Designing an antibody Fv against a CBM-cenC domain-containing protein

The starting design is an antibody Fv set against a CBM-cenC domain-containing protein from Flammeovirga yaeyamensis.

Target: MGDWETTGKVKLMTKKGSFDGQNHIKLSPNSEATISKTIKLKPNTTYILSAYARLPNSDGKTIYENGWLGVKNYGAGQQPIIKYFKNDWYRQSILFTTGSNANKTLVYFTNKWKKHEVRVDHFELIESPSLKDSSI

Starting design: VH: EVQLVESGGGLVQPGGSLRLSCAASGFIVSLQIIHWVRQAPGKGLEWVASIFAYFGETSYADSVKGRFTISADTSKNTAYLQMNSLRAEDTAVYYCARTNLSIGGIGFDYWGQGTLVTVSS VL: DIQMTQSPSSLSASVGDRVTITCRASQSIGDDLAWYQQKPGKAPKLLIYSASTLYSGVPSRFSGSRSGTDFTLTISSLQPEDFATYYCQQSYNSGINGGTFGQGTKVEIK

Predicted starting complex, target first:
């Protein structure tokens, strides 16, 4: 987990059961277990935040709570969140554009599920050209 | 302004090939998910293929797997659908569309006008 | 595959009527459902995404809701321009899969 901060019950898991055969992170239920990082980002710049996640106990019948990938404090008022539902590893991504002050941008993943774990792997934050600036 | 423009449709014999193009403007094609969706005459919508080019990810409907290939050329901001071994049931209007990752939803928020592919002897 | 059962296949209604269209998913898909309007000879237009979120620029007479695996599109007061075919779409499948569409509901003005 390196420079990442944690709250609630968070464990580093070994290769078996990981998306790519490497380690992954388990977020325990009923504690809003969270892994997060505060990052200084460039102003007025577009980024992709991406992760793989899996909900091992999802049965496809009722989905009330899930895993949340999110970003905030990037110099805009919105706090985009993408939610993970599936009992299979898959990528979700957030595209966001920083405002004039993105010095303490917070990226995070939270288990919002009260009953079951969420597993997350392959966190990426990637700088890309602004959508405004990159029209062909 | 976001736009998607399809081209490359036409008449082709069974077993033939066509390449469709989806030229995009107003966004970077490799940073969104691009889809092909087809609609046979008088029928409903059928998803065909998707690409998230930045991560090199593709997905195909079972009906076209092995025959169709989706790709993108970032320098031209264009996605492509290479269609091989065409069959009569591939006759349809082909739309390209995108999932807008900035809204966090699953909807296809922009669609092209479509290009007609007719597979007939 | 996740099946989307859309009903009715067609309906006729008068201007001002409340119209409902339903889609049922063969398994839980959470809120991963979108609604589209398509007029003859035109591409579909997004109305609702994430089951209940109104897309920008769509009139407020359109709304979406979910109860379990049952999804409903409602037009609160039908207007003449609402003559069209409506589709639901799920994309709950793994990866970047575009999922499956319902069979469509044709709405005709009496």
């Amino acid at each position: 987990m390196g420079d990442w901060e944690t709250t609630g019950k968070v464990k580093l898991m070994t290769k078996k059961g990981s998306f790519d055969g490497q380690n992954h992170i388990k977020l325990s239920p009923n504690s809003e277990a969270t892994i997060s990082k505060t990052i200084k980002l460039k102003p007025n710049t577009t980024y992709i935040l991406s992760a793989y996640a899996r909900l091992p106990n999802s049965d496809g019948k009722t989905i009330y709570e899930n895993g949340w990938l999110g970003v905030k404090n990037y110099g805009a008022g919105q706090q985009p969140i993408i939610k993970y539902f599936k009992n299979d590893w898959y990528r979700q991504s957030i595209l966001f554009t920083t405002g004039s002050n993105a010095n303490k941008t917070l990226v995070y993943f939270t288990n919002k599920w009260k009953k079951h774990e969420v597993r997350v792997d392959h966190f990426e934050l990637i700088e890309s050209p602004s959508l405004k600036d990159s029209s062909i | 302004e976001v736009q998607l423009v399809e081209s490359g449709g036409g008449l082709v014999q069974p077993g033939g090939s066509l390449r469709l193009s989806c030229a995009a403007s107003g966004f970077i094609v490799s940073l969104q998910i691009i889809h092909w969706v087809r609609q046979a005459p008088g029928k409903g919508l059928e998803w065909v293929a998707s690409i998230f080019a930045y991560f090199g990810e593709t997905s195909y409907a079972d009906s076209v797997k092995g025959r169709f290939t989706i790709s993108a050329d970032t320098s031209k901001n264009t996605a492509y659908l290479q269609m091989n071994s065409l069959r009569a049931e591939d006759t349809a209007v082909y739309y390209c569309a995108r999932t807008n990752l900035s809204i966090g939803g699953i909807g296809f928020d922009y669609w092209g006008q479509g290009t007609l592919v007719t597979v007939s002897s | 595959d996740i099946q989307m059962t859309q009903s009715p296949s067609s309906l006729s209604a008068s201007v001002g009527d409340r119209v409902t269209i339903t889609c049922r998913a063969s398994q839980s898909i959470g809120d991963d459902l979108a609604w589209y309007q398509q007029k003859p000879g035109k591409a579909p237009k997004l109305l609702i995404y994430s089951a209940s979120t109104l897309y920008s620029g769509v009139p407020s007479r359109f709304s979406g809701s979910r109860s379990g695996t049952d999804f409903t599109l409602t037009i609160s007061s039908l207007q003449p321009e609402d003559f069209a075919t409506y589709y639901c779409q799920q994309s709950y499948n793994s990866g970047i899969n575009g999922g499956t569409f319902g069979q469509g509901t044709k709405v005709e003005i009496k």

Binder residues are marked VH or VL, and numbering is sequential along each chain. CDR-H2 lies on the target's strands: VH Phe55 packs against target Ile48, Ser50, Arg91 and Ile126, and VH Glu57 forms a salt bridge with that arginine. In CDR-H3, VH Ser102 hydrogen-bonds to the backbone of target Leu95. CDR-H1 reaches the target loop around Pro129, while CDR-L1 and CDR-L3 meet the loops bearing Lys61 and Phe85.

All structures and binding changes here are computed, and none is confirmed by measurement. Each design is made from the best so far, called the reference, and compared with it.

Design 1. VL Gly95Asn alters a CDR-L3 glycine that grazes target Tyr90. Modelled in complex with the target, the variant is seemingly a stronger binder, and it becomes the reference. The asparagine packs against target Gln92, hydrogen-bonds to it through its own backbone, and bonds to the backbone of target Ser93. VL Asn93 also gains contacts with target Phe85 and Gln92. These links probably fasten the loop to the strand.

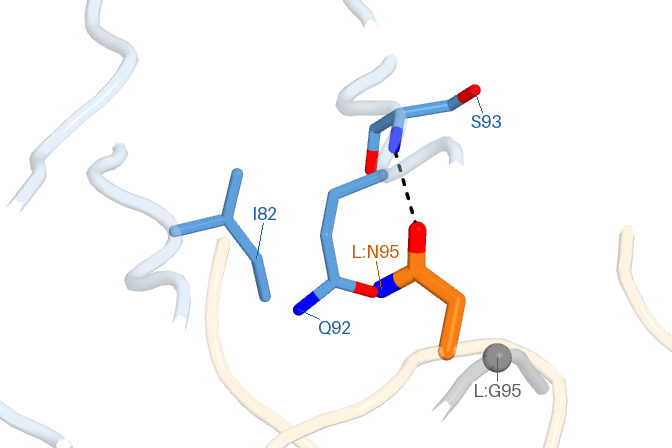
VL Gly95Asn, with the old residue gray, the new orange, and target Ile82, Gln92 and Ser93 blue. Throughout, dashed lines are the polar contacts of just the one model drawn; the text goes by what most predictions agree on, which may be fewer bonds.

Design 2. VH Glu57Lys comes with VH Leu101Pro. The glutamate pairs with target Arg91 and hydrogen-bonds to Tyr52, while the CDR-H3 leucine skims target Ser93, Ile94 and Leu95. The pair appears highly detrimental to predicted binding and is dropped. No reliable pose emerges. Lysine may repel the arginine and proline may distort the loop, but their effects cannot be separated.

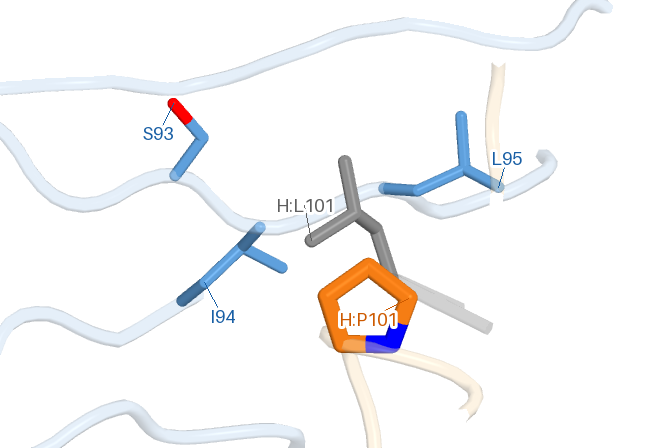
VH Leu101Pro beside target Ser93, Ile94 and Leu95.

Design 3. VH Phe55Glu replaces the ring lying against target Ile48, Ser50, Arg91 and Ile126. Computed affinity shows a steep decline from the reference, which stands. The variant cannot be placed with confidence, plausibly because a carboxylate is costly to bury between isoleucines.

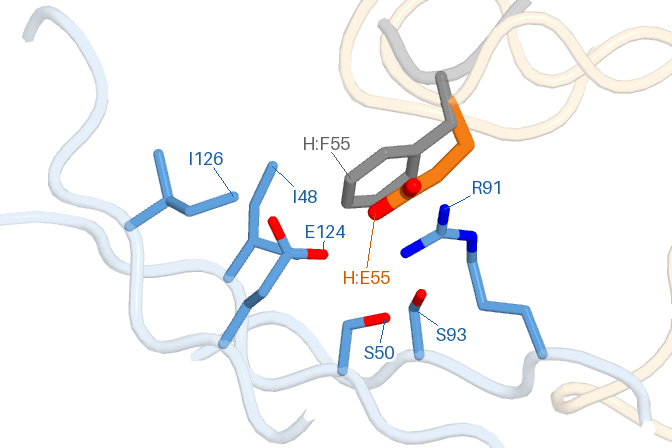
VH Phe55Glu among target Ile48, Ser50, Arg91 and Ile126.

Design 4. VH Phe55Val replaces the same ring, and VL Ser94Ala changes a serine in faint contact with target Tyr90 and Gln92. Against the reference, the variant is predicted to bind far more weakly, and it is discarded. Its pose is uncertain. Valine is hydrophobic but may be too short to cover the patch, although the alanine could also contribute.

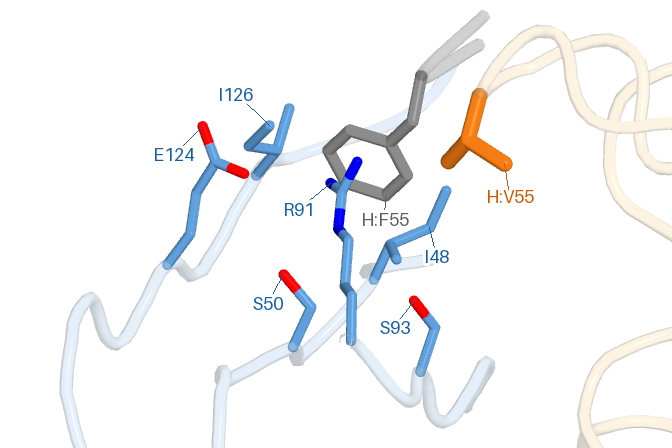
VH Phe55Val among target Ile48, Ser50, Arg91 and Ile126.

Design 5. VH Gly26Asn and VL Tyr92Phe alter residues that now only brush target Leu131 and Phe85, respectively. The prediction is a probably neutral change, so the reference stays. The new phenylalanine packs against target Phe85, the asparagine finds no steady partner, and VL Ser28 gains a hydrogen bond to the backbone of target Thr62. Added contacts need not improve a design.

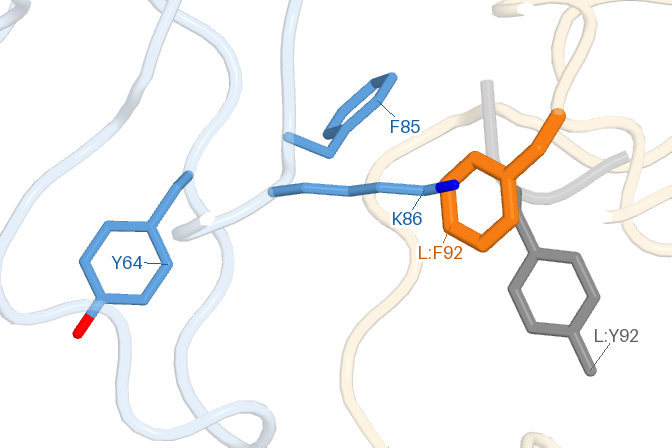
VL Tyr92Phe near target Tyr64, Phe85 and Lys86.

Design 6. VL Ser94Arg replaces the serine bordering target Tyr90 and Gln92. Predicted affinity stays about the same, and the substitution is not kept. Arginine only grazes target Phe85 and Gln92, while VL Asn93 and Asn95 lose their respective hydrogen bonds to target Gln92 and Ser93. The contacts do not explain why this costs so little.

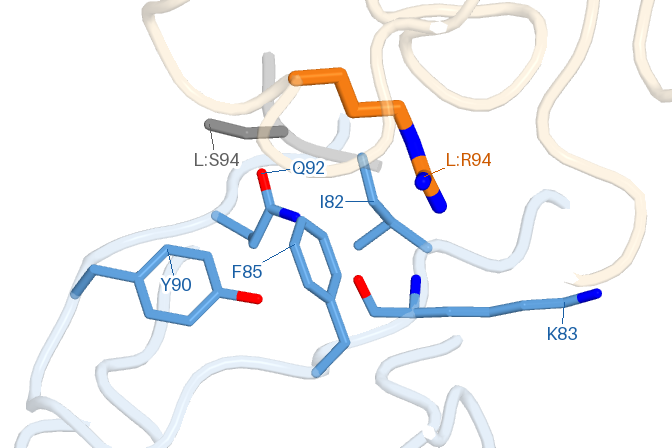
VL Ser94Arg near target Phe85, Tyr90 and Gln92.

Design 7. VH Leu101Met accompanies VL Asn93Glu. The leucine lightly touches target Ser93 through Leu95; the asparagine rests on target Phe85 and bonds through its backbone to Gln92. As modelled, this is seemingly a much weaker binder, and it is set aside. Without a dependable pose, it is unclear whether the flexible methionine, the added charge or both are responsible.

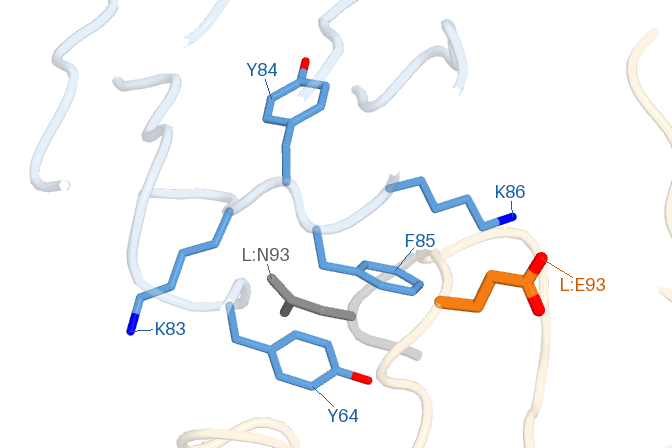
VL Asn93Glu near target Tyr64, Lys83, Phe85 and Lys86.

Design 8. VL Ile29Ala shortens a CDR-L1 residue with no steady target contact. It appears beneficial to predicted binding and joins the reference. Alanine just reaches target Phe85, which hardly explains the gain. Perhaps the smaller side chain lets the loop settle differently.

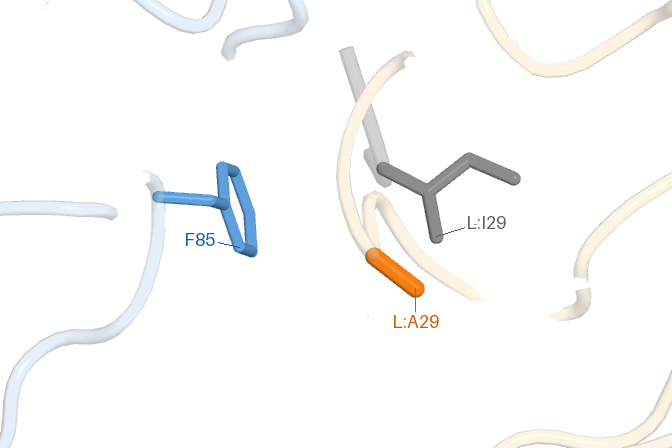
VL Ile29Ala beside target Phe85.

Design 9. VH Ser102Leu is paired with VL Asn95Phe. The serine hydrogen-bonds to the backbone of target Leu95, and the asparagine to target Gln92 and Ser93. Computed affinity declines sharply from the reference, and neither substitution is kept. Leucine packs against target Leu95 and phenylalanine against Ser93, but those hydrogen bonds vanish, as does the one between VH Glu57 and target Tyr52. Either bulky replacement may crowd the strand.

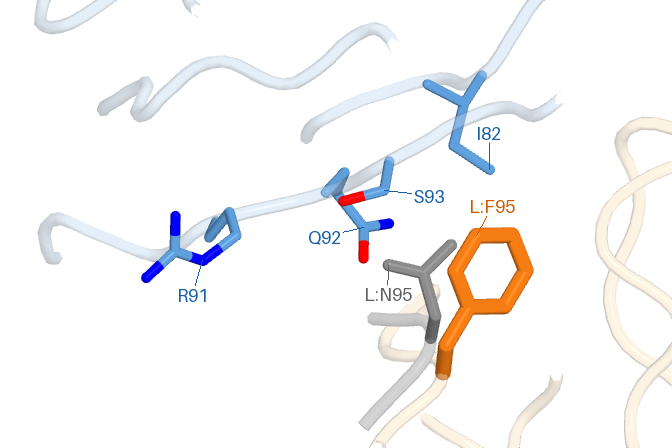
VL Asn95Phe near target Ile82, Arg91, Gln92 and Ser93.

Design 10. VL Asp31Lys reverses the charge of a residue salt-bridged to target Lys83. Compared with the reference, the variant is expected to bind more weakly, and it is dropped. The new lysine's backbone bonds to target Glu65, but the bridge is gone, and VH Glu57 and Ile106 lose contact with target Tyr52 and Ile82, respectively. An acid probably suits the neighbourhood of target Lys83 better.

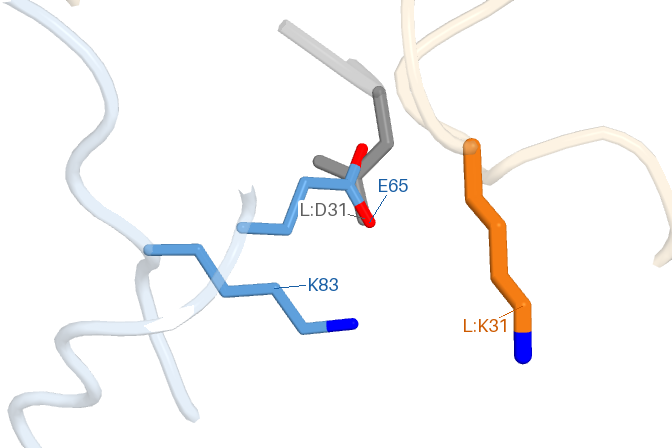
VL Asp31Lys with target Glu65 and Lys83.

Design 11. VH Phe27Val and VH Ile103Leu change a ring that skims target Ile136 and a residue with no steady contact. The prediction is a probably better binder, which becomes the reference. Valine grazes target Leu131, and leucine remains unengaged. VH Ile28 gains packing against target Pro129, VH Ser102 trades its hydrogen bond to target Leu95 for packing, and VH Tyr54 and Phe55 leave target Ile48. The loops may fit better overall, but neither substitution can be credited alone.

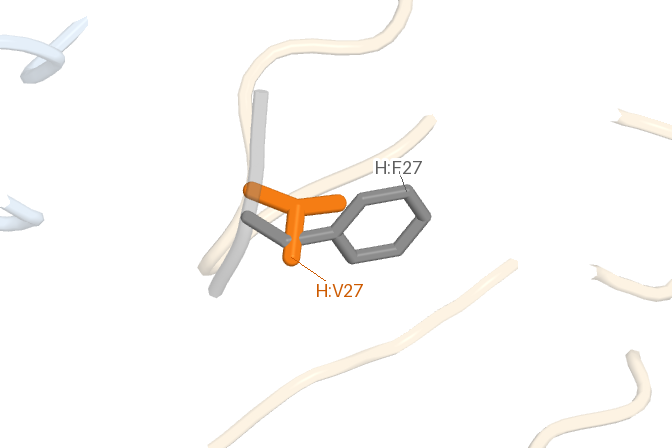
VH Phe27Val, with no target residue close enough to draw.

Design 12. VH Glu57Gln puts an amide in place of the acid that engages target Tyr52 and Arg91. Predicted affinity goes down, so glutamate stays. Glutamine still lies against the arginine but makes neither the salt bridge nor the hydrogen bond, and a regained bridge from VL Asp31 to target Lys83 does not compensate. Since the side chains are similar in size, charge likely matters here.

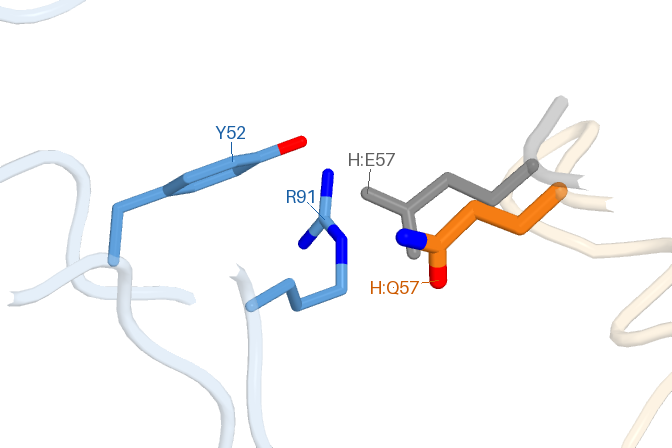
VH Glu57Gln with target Tyr52 and Arg91.

Design 13. VH Gly26Ser comes with VH Asn100Asp. The glycine brushes target Leu131, and the asparagine has no steady partner on the target. The modelled variant is seemingly a stronger binder, and both substitutions are carried forward. Serine lightly touches target Ser130, Leu131 and Lys132, while aspartate makes no lasting contact. The contacts explain little, and either substitution might act through loop shape.

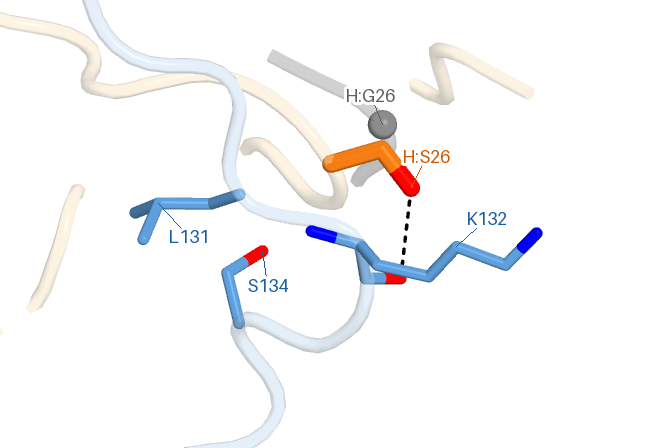
VH Gly26Ser near target Leu131, Lys132 and Ser134.

Design 14. VH Leu101Gln replaces a leucine that now packs against target Ser93 and Leu95 and shares a backbone hydrogen bond with the latter. It appears strongly detrimental to predicted binding and is rejected. Glutamine keeps the contacts with target Leu95 and hydrogen-bonds to Ser93, yet the pose shifts. Leucine's nonpolar shape probably seats the loop in a way that a polar contact cannot.

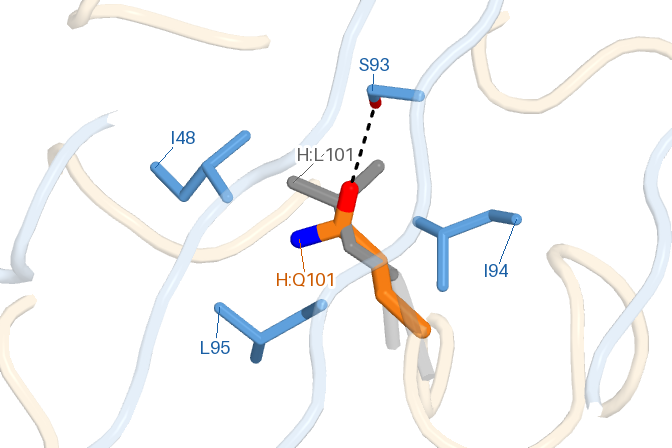
VH Leu101Gln near target Ile48, Ser93, Ile94 and Leu95.

Design 15. VH Ser102Leu, this time alone, changes the serine resting against target Leu95. Computed affinity shows a large decline from the reference, which is retained. Leucine touches the same residue, so the contacts give no clear cause, though space may be tight. This substitution could account for design 9, leaving the effect of VL Asn95Phe unknown.

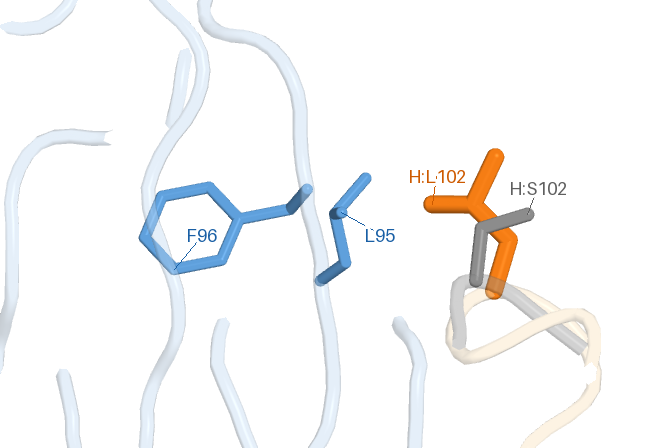
VH Ser102Leu beside target Leu95 and Phe96.

Design 16. VH Ser26Glu is combined with VH Phe55Ile. The serine skims target Ser130 through Lys132, and the ring covers target Ser50, Arg91 and Ile126. Against the reference, the variant is predicted to bind far more weakly, and it is discarded. Glutamate has no steady contact, and isoleucine retains only target Arg91. The pose shifts, and VH Glu57 loses its bond to target Tyr52. Loss of the ring is a plausible cause, consistent with designs 3 and 4, but is not isolated here.

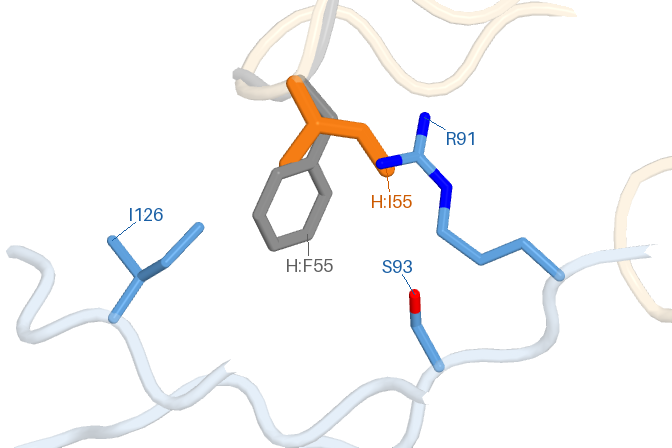
VH Phe55Ile near target Arg91, Ser93 and Ile126.

The best overall is design 13, predicted to bind far better than the start, with a confidently modelled interface. It carries VH Gly26Ser, Phe27Val, Asn100Asp and Ile103Leu, together with VL Ile29Ala and Gly95Asn.

Final design: VH: EVQLVESGGGLVQPGGSLRLSCAASSVIVSLQIIHWVRQAPGKGLEWVASIFAYFGETSYADSVKGRFTISADTSKNTAYLQMNSLRAEDTAVYYCARTDLSLGGIGFDYWGQGTLVTVSS VL: DIQMTQSPSSLSASVGDRVTITCRASQSAGDDLAWYQQKPGKAPKLLIYSASTLYSGVPSRFSGSRSGTDFTLTISSLQPEDFATYYCQQSYNSNINGGTFGQGTKVEIK

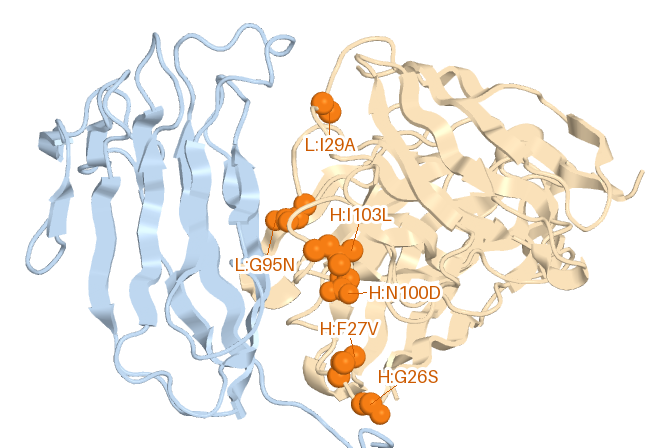
The final complex, with the target pale blue, the binder pale orange and side chains that differ from the start as orange spheres.

For this target, the predictions favor a binder anchored on the strands. They prefer an aromatic ring at VH 55 against target Ser50, Arg91 and Ile126, and an acid at VH 57 for target Arg91 and Tyr52. They also favor leucine at VH 101 and a small serine at VH 102 against target Leu95, with asparagine at VL 95 bonding to target Gln92 and Ser93. Around this core, they reward alanine at VL 29 and the paired substitutions in CDR-H1 and CDR-H3, although these residues make little direct contact. They disfavor removing the VH 55 ring, neutralizing VH 57, making VH 101 polar, adding bulk at VH 102 and reversing the charge at VL 31.